# Designing a Minibinder for a Flavodoxin-Like Domain

The target is a bacterial flavodoxin-like domain-containing protein, and the binder is a 68-residue minibinder.

Target sequence: MNILNLYYSSTGNTTRVAKAIEETAVQQNHSVDTVRIKPGMEPGIDVLAYDLVFAGSGVYEWLPGKPVMTLFSKLAKQYRLNGLIQQPAERRRTKQAVVYCTYGGTHTGANEAIPTVKYMGQLFDHLGFELAGEWYIVGEFHGAYLDFSKKGKLGNITGRPNESDLQSIAEMVKGALNIKAA

Starting design: QLTEDQEDALKEAMETGYQYILIEKEMLKNYKNYVSMEEFPVTYDGKDVTLYVFEYKDGLTLYAVVEN

Predicted complex (target, then binder):
């Protein structure tokens, strides 16, 4: 399977998840292109060239990072102009996406992250992908806001994502790979 | 002269404005347990800023930008 592993990370939480996705998919004998989204990135990626896309971001005031939103907006515009987003959206049957976030949830828990994941899913849904997963992964705060990790709706999240979290992610990746085989 | 990763971090801070990377100077005290810290005075888009680079023993690098 040809896999795109697309992510935006500022403080390393999403990078750790993207690494776990890549390692699991390679171990399962798949070809993986891992791409970090950067500010001002040109839309040089064609998500339709892949069988399965993982797309991940941290949560920034309930939305994905601005670099993600900017890239996805540019991609959606290009796909619309090229006739690849149709009304209604045509199901492609051979294209699947998993969208995910890393989040702290200190005020309301996972509710803070739902808009991020739903936002990211809409590019793929409009392109006719099957959404194979929407994943919410807890991640600790770093640097300036390190202490937010110690107290909040989810309790002490210091060290998250931890080894158990990453093992759970590996199992979810295997599950997503097997959905296509089913 | 900044590395490519340091230039990317500076660009991220200045273009997104997110408070966890473009910070107030007093928040520097919250960066704990690093093994080294370097600071780089830089001019970005006409603004004088300082890029801070924190290295940790597990290989993690954190960046912070403070406007002068």
């Amino acid at each position: 399977m040809n896999i795109l592993n697309l992510y935006y990370s500022s403080t390393g939480n999403t990078t750790r998840v993207a690494k776990a996705i890549e390692e699991t998919a390679v171990q399962q004998n798949h070809s993986v292109d891992t791409v970090r989204i950067k500010p001002g990135m040109e839309p040089g990626i064609d998500v339709l060239a892949y069988d399965l896309v993982f797309a991940g971001s941290g949560v920034y005031e309930w939305l994905p990072g601005k670099p993600v939103m900017t890239l996805f907006s540019k991609l959606a515009k290009q796909y619309r102009l090229n006739g690849l987003i149709q009304q209604p959206a045509e199901r492609r049957r051979t294209k699947q996406a998993v969208v995910y976030c890393t989040y702290g949830g200190t005020h309301t828990g996972a509710n803070e992250a739902i808009p991020t994941v739903k936002y990211m899913g809409q590019l793929f849904d409009h392109l006719g992908f099957e959404l194979a997963g929407e994943w919410y992964i807890v991640g600790e705060f770093h640097g300036a806001y390190l202490d937010f990790s110690k107290k909040g709706k989810l309790g002490n999240i210091t060290g998250r994502p931890n080894e158990s979290d990453l093992q759970s992610i590996a199992e979810m990746v295997k599950g997503a790979l097997n959905i296509k085989a089913a | 002269q900044l590395t490519e990763d340091q230039e990317d971090a500076l660009k991220e801070a200045m273009e997104t404005g997110y408070q966890y990377i473009l910070i107030e100077k007093e928040m520097l005290k919250n960066y704990k347990n690093y093994v080294s810290m370097e600071e780089f005075p830089v001019t970005y888009d006409g603004k004088d800023v300082t890029l801070y680079v924190f290295e940790y023993k597990d290989g993690l690098t954190l960046y912070a930008v403070v406007e002068n």

The structures described here, and every effect on binding, were computed with a structure prediction model; nothing was measured.

## 1. Trial 1: Gln19Arg

The first change, Gln19Arg, was made to the starting design. Gln19 sits in the binder loop after helix 1, where it hydrogen-bonded to the target's Tyr145 and packed against it. The change was predicted to be tolerated, with affinity about the same, so the starting design remained the best design so far. Arg19 kept the packing on Tyr145 but lost the hydrogen bond. The likely reason is that a long, flexible side chain can still cover the tyrosine ring.

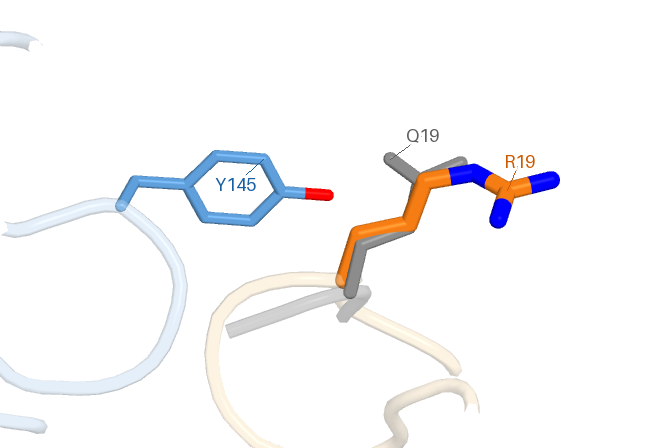
Gln19Arg beside target residue Tyr145, with the old side chain in gray, the new one in orange and the target in blue. Dashes in these pictures mark polar contacts in a single prediction; the text goes by what most predictions agree on, which may be fewer bonds.

## 2. Trial 2: Tyr18Val and Tyr31Leu

Two loop tyrosines of the starting design were replaced together, by Tyr18Val and Tyr31Leu. Tyr18 packed on the target's Tyr60, Gly65 and Lys66, and its side chain hydrogen-bonded to the backbone of Lys66. Tyr31 packed on Gly143 and Ala144. The pair was predicted to be severely damaging, and neither change was kept. The model could not place this variant reliably, so there are no new contacts to read. Both replacements are smaller and lack a hydroxyl group, which may have cost contact at two places, but the trial cannot divide the blame.

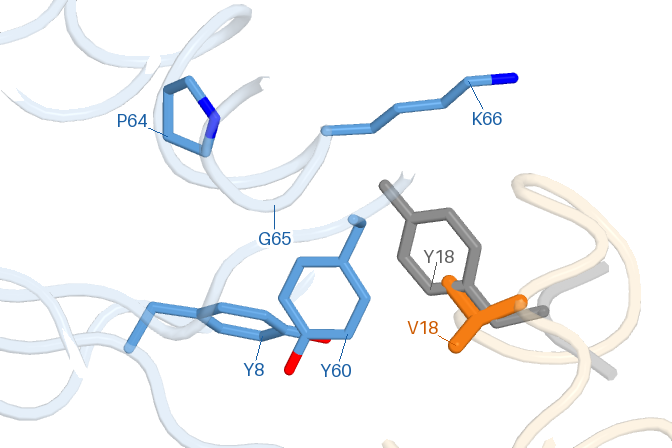
Tyr18Val, shown with target residues Tyr8, Tyr60, Pro64, Gly65 and Lys66.

## 3. Trial 3: Leu60Thr

Leu60Thr was made in strand 3 of the starting design. Leu60 lay at the edge of the interface, only grazing the target's Thr11 and His142. Predicted affinity was essentially unchanged, and the starting design was retained. Thr60 made no lasting contact with the target. Since the leucine had contributed so little contact, there was probably little to lose.

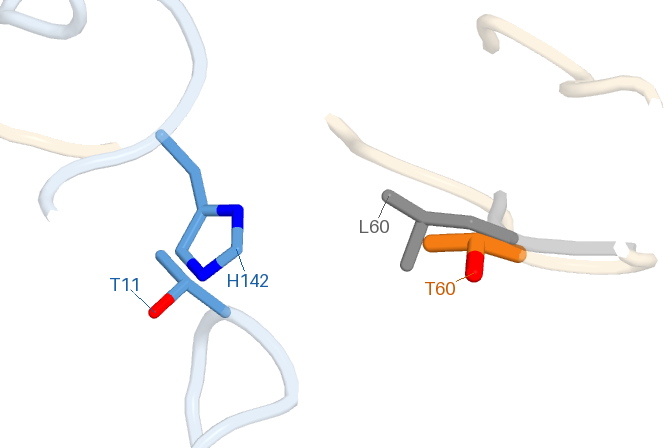
Leu60Thr, shown with target residues Thr11 and His142.

## 4. Trial 4: Glu4Lys and Glu15Pro

Both changes, Glu4Lys and Glu15Pro, fell in helix 1 of the starting design. Glu4 was only marginally in contact with the target's Lys38, while Glu15 packed on Pro39. Together they were predicted to destabilize the complex by a large margin, and the starting design stood. No dependable pose was obtained. Proline tends to disrupt helices, and a lysine near Lys38 would face a like charge; either could have contributed, and the trial does not separate them.

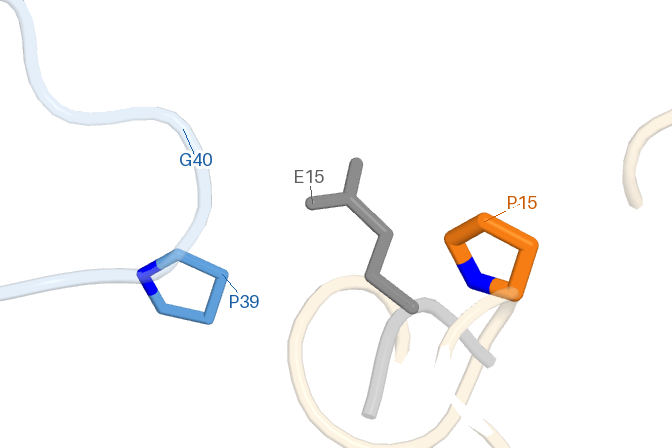
Glu15Pro, laid onto the earlier design's pose, with target residues Pro39 and Gly40.

## 5. Trial 5: Gln19Glu

Position 19 of the starting design was changed again, this time by Gln19Glu. As before, Gln19 hydrogen-bonded to the target's Tyr145 and packed on it. Predicted affinity barely moved, and the change was not adopted. Glu19 kept both contacts. Elsewhere, the binder's Glu12 lost its salt bridge with the target's Arg36, Glu15 its packing on Pro39, and Tyr20 its packing on Tyr145. Glutamate is close to glutamine in size and can also hydrogen-bond, which probably explains the preserved local contacts; why the other losses carried no predicted cost is unclear.

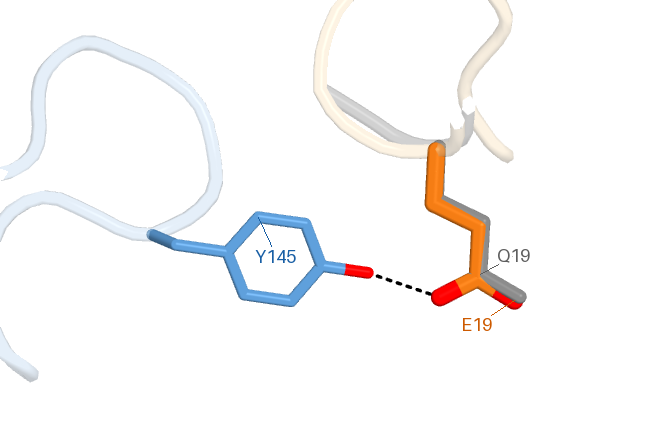
Gln19Glu, shown with target residue Tyr145.

## 6. Trial 6: Lys11Val and Glu12His

Two neighbors in helix 1 of the starting design were changed, by Lys11Val and Glu12His. Lys11 packed on the target's Pro39. Glu12 did more: it hydrogen-bonded to Tyr8 and Ser10, packed on Tyr8 and Pro39, and formed a salt bridge with Arg36. The double change was predicted to weaken binding greatly, and the starting design was kept. The variant's pose was too uncertain to yield contacts. Losing the negative charge opposite Arg36 is a plausible cause, though the effect of Lys11Val cannot be separated from it.

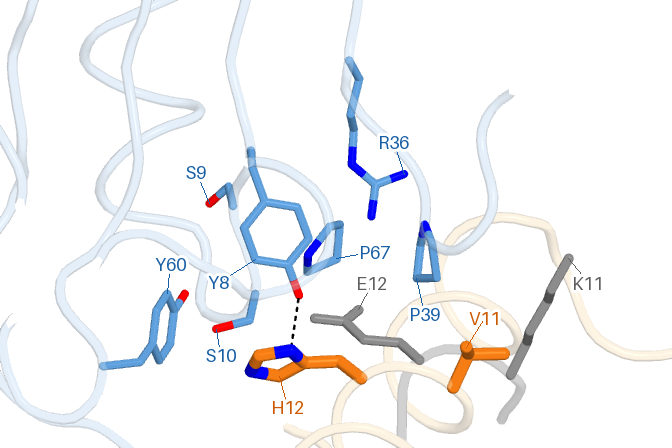
Lys11Val and Glu12His, shown with target residues Tyr8, Ser9, Ser10, Arg36, Pro39, Tyr60 and Pro67.

## 7. Trial 7: Glu12Arg and Leu62Asn

Glu12Arg in helix 1 was combined with Leu62Asn in strand 3, again in the starting design. Glu12 made the hydrogen bonds, packing and salt bridge just described, and Leu62 packed on the target's His142. Predicted affinity was far lower, and neither change was carried forward. Once more there was no trustworthy pose. Arg12 would put a positive charge near the target's Arg36, where repulsion is likely, but Leu62Asn may also have contributed.

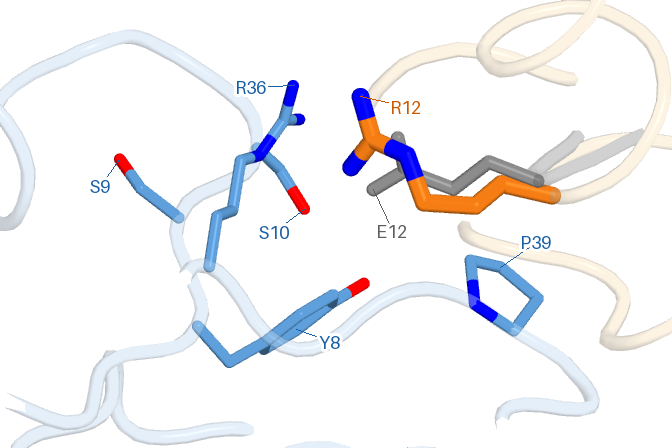
Glu12Arg, laid onto the earlier design's pose, with target residues Tyr8, Ser9, Ser10, Arg36 and Pro39.

## 8. Trial 8: Tyr18Asn

Tyr18Asn was made alone in the starting design. Tyr18 packed on the target's Tyr60, Gly65 and Lys66 and hydrogen-bonded to the backbone of Lys66. The change was predicted to strengthen binding greatly, and it became part of the best design so far. Asn18 hydrogen-bonded to Tyr8 and Ser10 while still packing on Tyr60. The binder's Thr16 now packed on Lys66, and Tyr31 hydrogen-bonded to the backbone of Ala144. In exchange, Glu12 lost its salt bridge with Arg36, Glu15 its packing on Pro39, and Gln19 its hydrogen bond to Tyr145. The gain probably reflects a compact polar side chain meeting polar target groups.

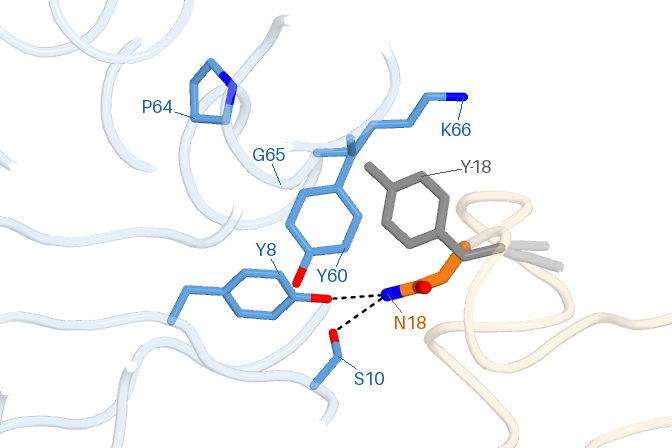
Tyr18Asn, shown with target residues Tyr8, Ser10, Tyr60, Pro64, Gly65 and Lys66.

## 9. Trial 9: Lys11Glu

Lys11Glu was made in helix 1 of the best design so far, which now carried Asn18. Lys11 packed on the target's Pro39. The change was predicted to be damaging, and Lys11 was kept. Glu11 still packed on Pro39, so the contacts do not explain the loss.

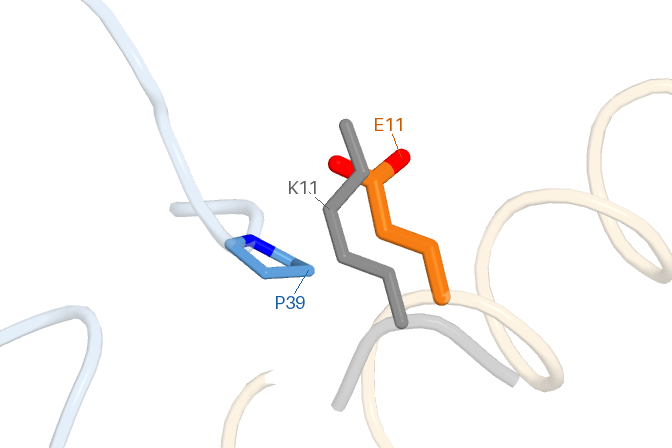
Lys11Glu, shown with target residue Pro39.

## 10. Trial 10: Ile21Tyr

The next change to the Asn18 design was Ile21Tyr, in the loop after helix 1. Ile21 had no steady contact with the target. Predicted affinity was higher, and Tyr21 joined Asn18 in the best design so far. Tyr21 packed on the target's Ser10, and the neighboring Tyr20 gained packing on Ser10 and Thr11. A larger aromatic side chain probably reached a surface that isoleucine had left uncovered.

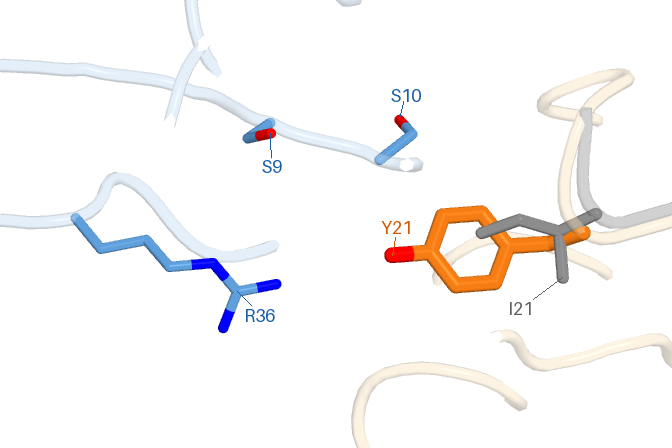
Ile21Tyr, shown with target residues Ser9, Ser10 and Arg36.

## 11. Trial 11: Glu12Asp and Gln19Arg

Glu12Asp and Gln19Arg were made together in the design carrying Asn18 and Tyr21. Glu12 now hydrogen-bonded to the target's Tyr8 and packed on Tyr8 and Pro39, while Gln19 made only slight contact with Glu61 and Tyr145. The pair was predicted to be advantageous, and both changes were carried forward. Asp12 and Arg19 reproduced the contacts of the residues they replaced. The new interactions came from the binder's Asp8, which formed a salt bridge with Arg36 and packed on Lys38. That added charge pairing may account for the gain, but neither change can be given the credit alone.

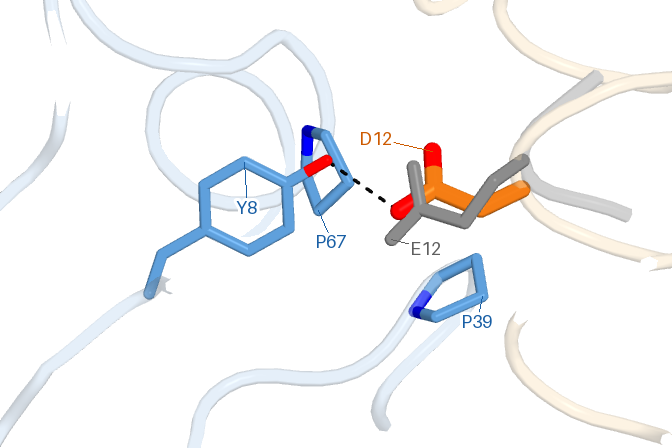
Glu12Asp, shown with target residues Tyr8, Pro39 and Pro67.

## 12. Trial 12: Tyr20Phe

The best design so far now held Asp12, Asn18, Arg19 and Tyr21, and Tyr20Phe was made in its loop. Tyr20 packed on the target's Thr11, Tyr60 and Tyr145. The change was predicted to be neutral, and Tyr20 was retained. Phe20 kept all three contacts and added Phe141, while the binder's Tyr31 gained a hydrogen bond to the backbone of Ala144. The aromatic ring, which both residues share, probably matters more here than the hydroxyl group.

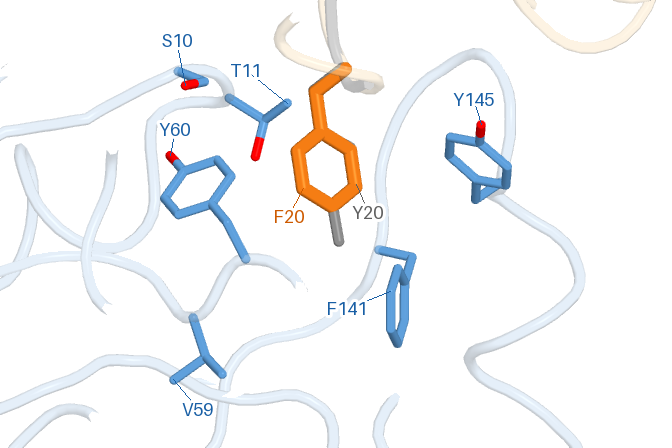
Tyr20Phe, shown with target residues Ser10, Thr11, Val59, Tyr60, Phe141 and Tyr145.

## 13. Trial 13: Asp12Met and Asn30Trp

Asp12Met in helix 1 and Asn30Trp in helix 2 were introduced together into the same best design. Asp12 hydrogen-bonded to the target's Tyr8 and packed on Tyr8 and Pro39. Asn30 packed on Ala144, and its side chain hydrogen-bonded to that residue's backbone. The model expected a severe loss of affinity, and the best design did not change. It gave no reliable placement for the variant. Both changes replaced a polar side chain that had been hydrogen-bonding with a bulkier, more hydrophobic one, but their shares of the harm are unknown.

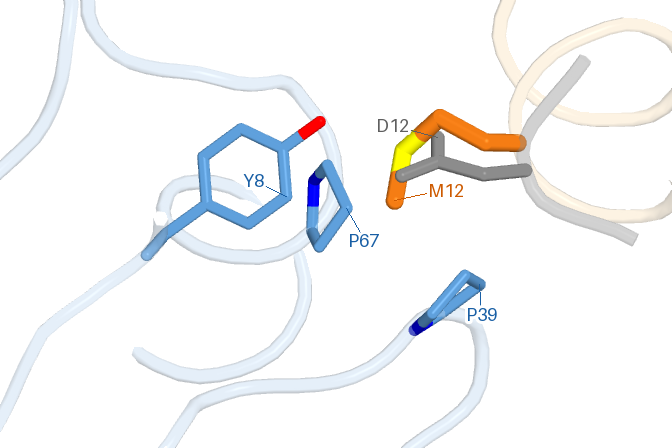
Asp12Met, shown with target residues Tyr8, Pro39 and Pro67.

## 14. Trial 14: Lys11Ile and Leu60Asn

Lys11Ile and Leu60Asn were tried together in the best design so far. Lys11 packed on the target's Pro39, and Leu60 packed on His142. Predicted affinity was about the same, so neither change was adopted. Ile11 still packed on Pro39, and Asn60 hydrogen-bonded to the backbone of Thr11 in place of the His142 contact. The binder's Asn18, however, lost its packing on Tyr60. Gains and losses may have offset one another.

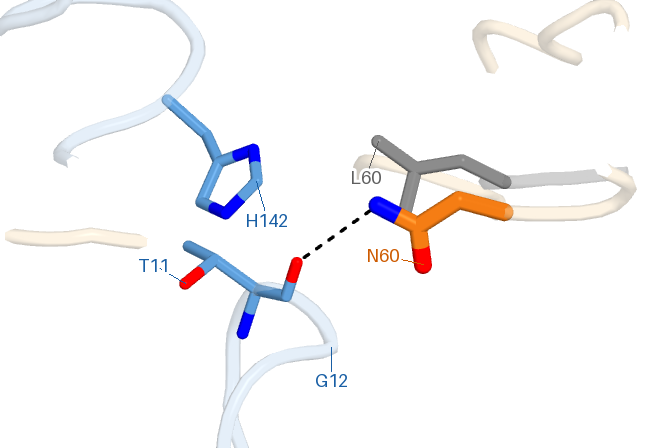
Leu60Asn, shown with target residues Thr11, Gly12 and His142.

## 15. Trial 15: Asp12Glu and Asn18Arg

Asp12Glu and Asn18Arg were made together in the same design. Asp12 hydrogen-bonded to the target's Tyr8 and packed on Tyr8 and Pro39; Asn18 hydrogen-bonded to Tyr8 and Ser10 and packed on Tyr60. The pair was predicted to destabilize the complex severely, and both original residues stayed. No confident contacts could be assigned. Glu12 had been present alongside Asn18 in earlier favorable designs, so suspicion falls on the larger, charged Arg18, although this trial does not isolate it.

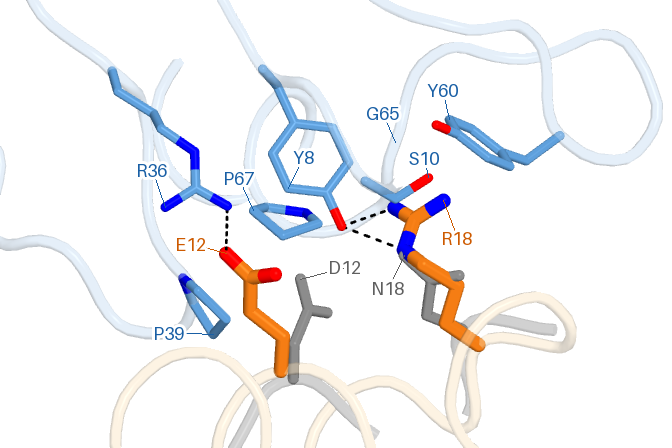
Asp12Glu and Asn18Arg, shown with target residues Tyr8, Ser10, Arg36, Pro39, Tyr60, Gly65 and Pro67.

## 16. Trial 16: Arg19Glu

Arg19Glu reversed the charge at position 19 of the best design so far. Arg19 made only slight contact with the target's Glu61 and Tyr145. Predicted binding was much the same, and Arg19 remained. At position 19 the binder's backbone, rather than the new side chain, now hydrogen-bonded to Tyr145. The side chain's small role probably explains the tolerance.

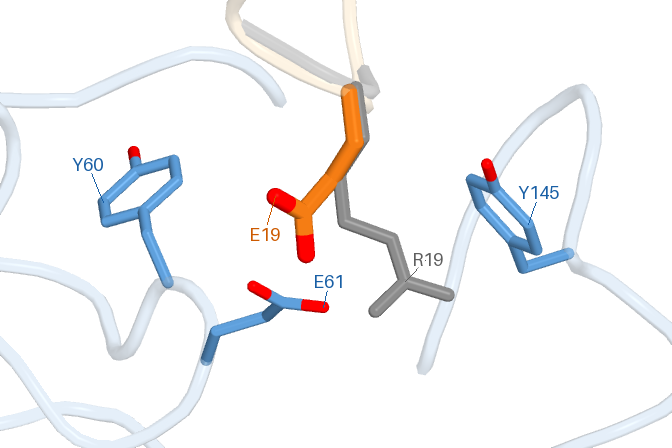
Arg19Glu, shown with target residues Tyr60, Glu61 and Tyr145.

## 17. Trial 17: Asn18Thr

Asn18Thr was made alone in the best design so far. Asn18 hydrogen-bonded to the target's Tyr8 and Ser10 and packed on Tyr60. The change was predicted to weaken binding greatly, and Asn18 was kept. Thr18 still packed on Tyr60 but made neither hydrogen bond. Elsewhere, the binder's Tyr20 gained packing on Phe141 and Leu60 lost its packing on His142. Threonine is polar too, but shorter than asparagine, so it probably could not replace both bonds.

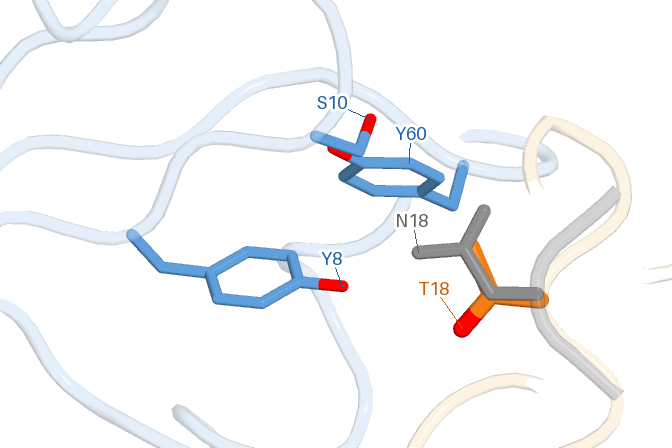
Asn18Thr, shown with target residues Tyr8, Ser10 and Tyr60.

## The best design overall

The best design was the one reached in Trial 11. It differs from the start by Glu12Asp, Tyr18Asn, Gln19Arg and Ile21Tyr, and its predicted affinity is far higher.

Final design: QLTEDQEDALKDAMETGNRYYLIEKEMLKNYKNYVSMEEFPVTYDGKDVTLYVFEYKDGLTLYAVVEN

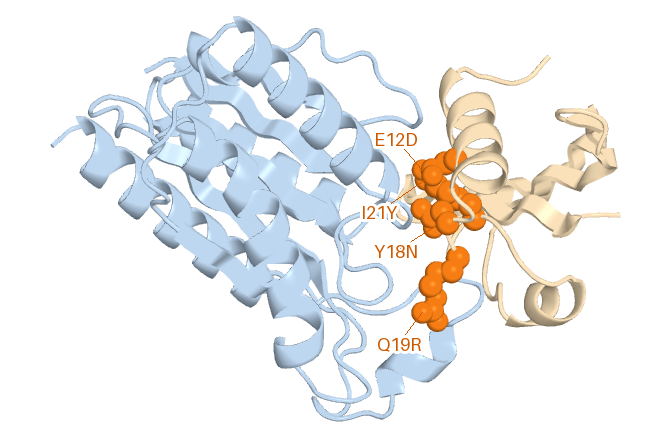
The whole final complex, with the target in pale blue, the binder in pale orange and the side chains that differ from the start as orange spheres.

## What this target wants from a binder

The predictions favor a helix that presents acidic side chains to the target's Arg36 and Lys38. In the final model, Glu4 and Asp8 form salt bridges there, while Asp12 hydrogen-bonds to Tyr8. Position 12 accepted aspartate or glutamate; histidine, arginine and methionine appeared only in damaging pairs, so the case against them is suggestive. Acid is not welcome everywhere: Lys11Glu was predicted to be harmful, for reasons the contacts do not show.

Position 18 carries the clearest lesson. It favors asparagine, which hydrogen-bonds to Tyr8 and Ser10 and packs on Tyr60. Threonine was strongly unfavorable on its own, and valine and arginine were unfavorable in pairs. Nearby, an aromatic residue suits position 20, with or without its hydroxyl group, and tyrosine at 21 improved on isoleucine by covering Ser10.

Asn30 and Tyr31 meet the target's loop at Gly143 and Ala144. They are best kept, though changes there were tested only in combination, as was the loss of Leu62 beside His142. Positions 19 and 60 tolerated varied side chains and offer freedom for other needs. Proline within helix 1 is best avoided, a caution that rests on one paired trial and general chemistry.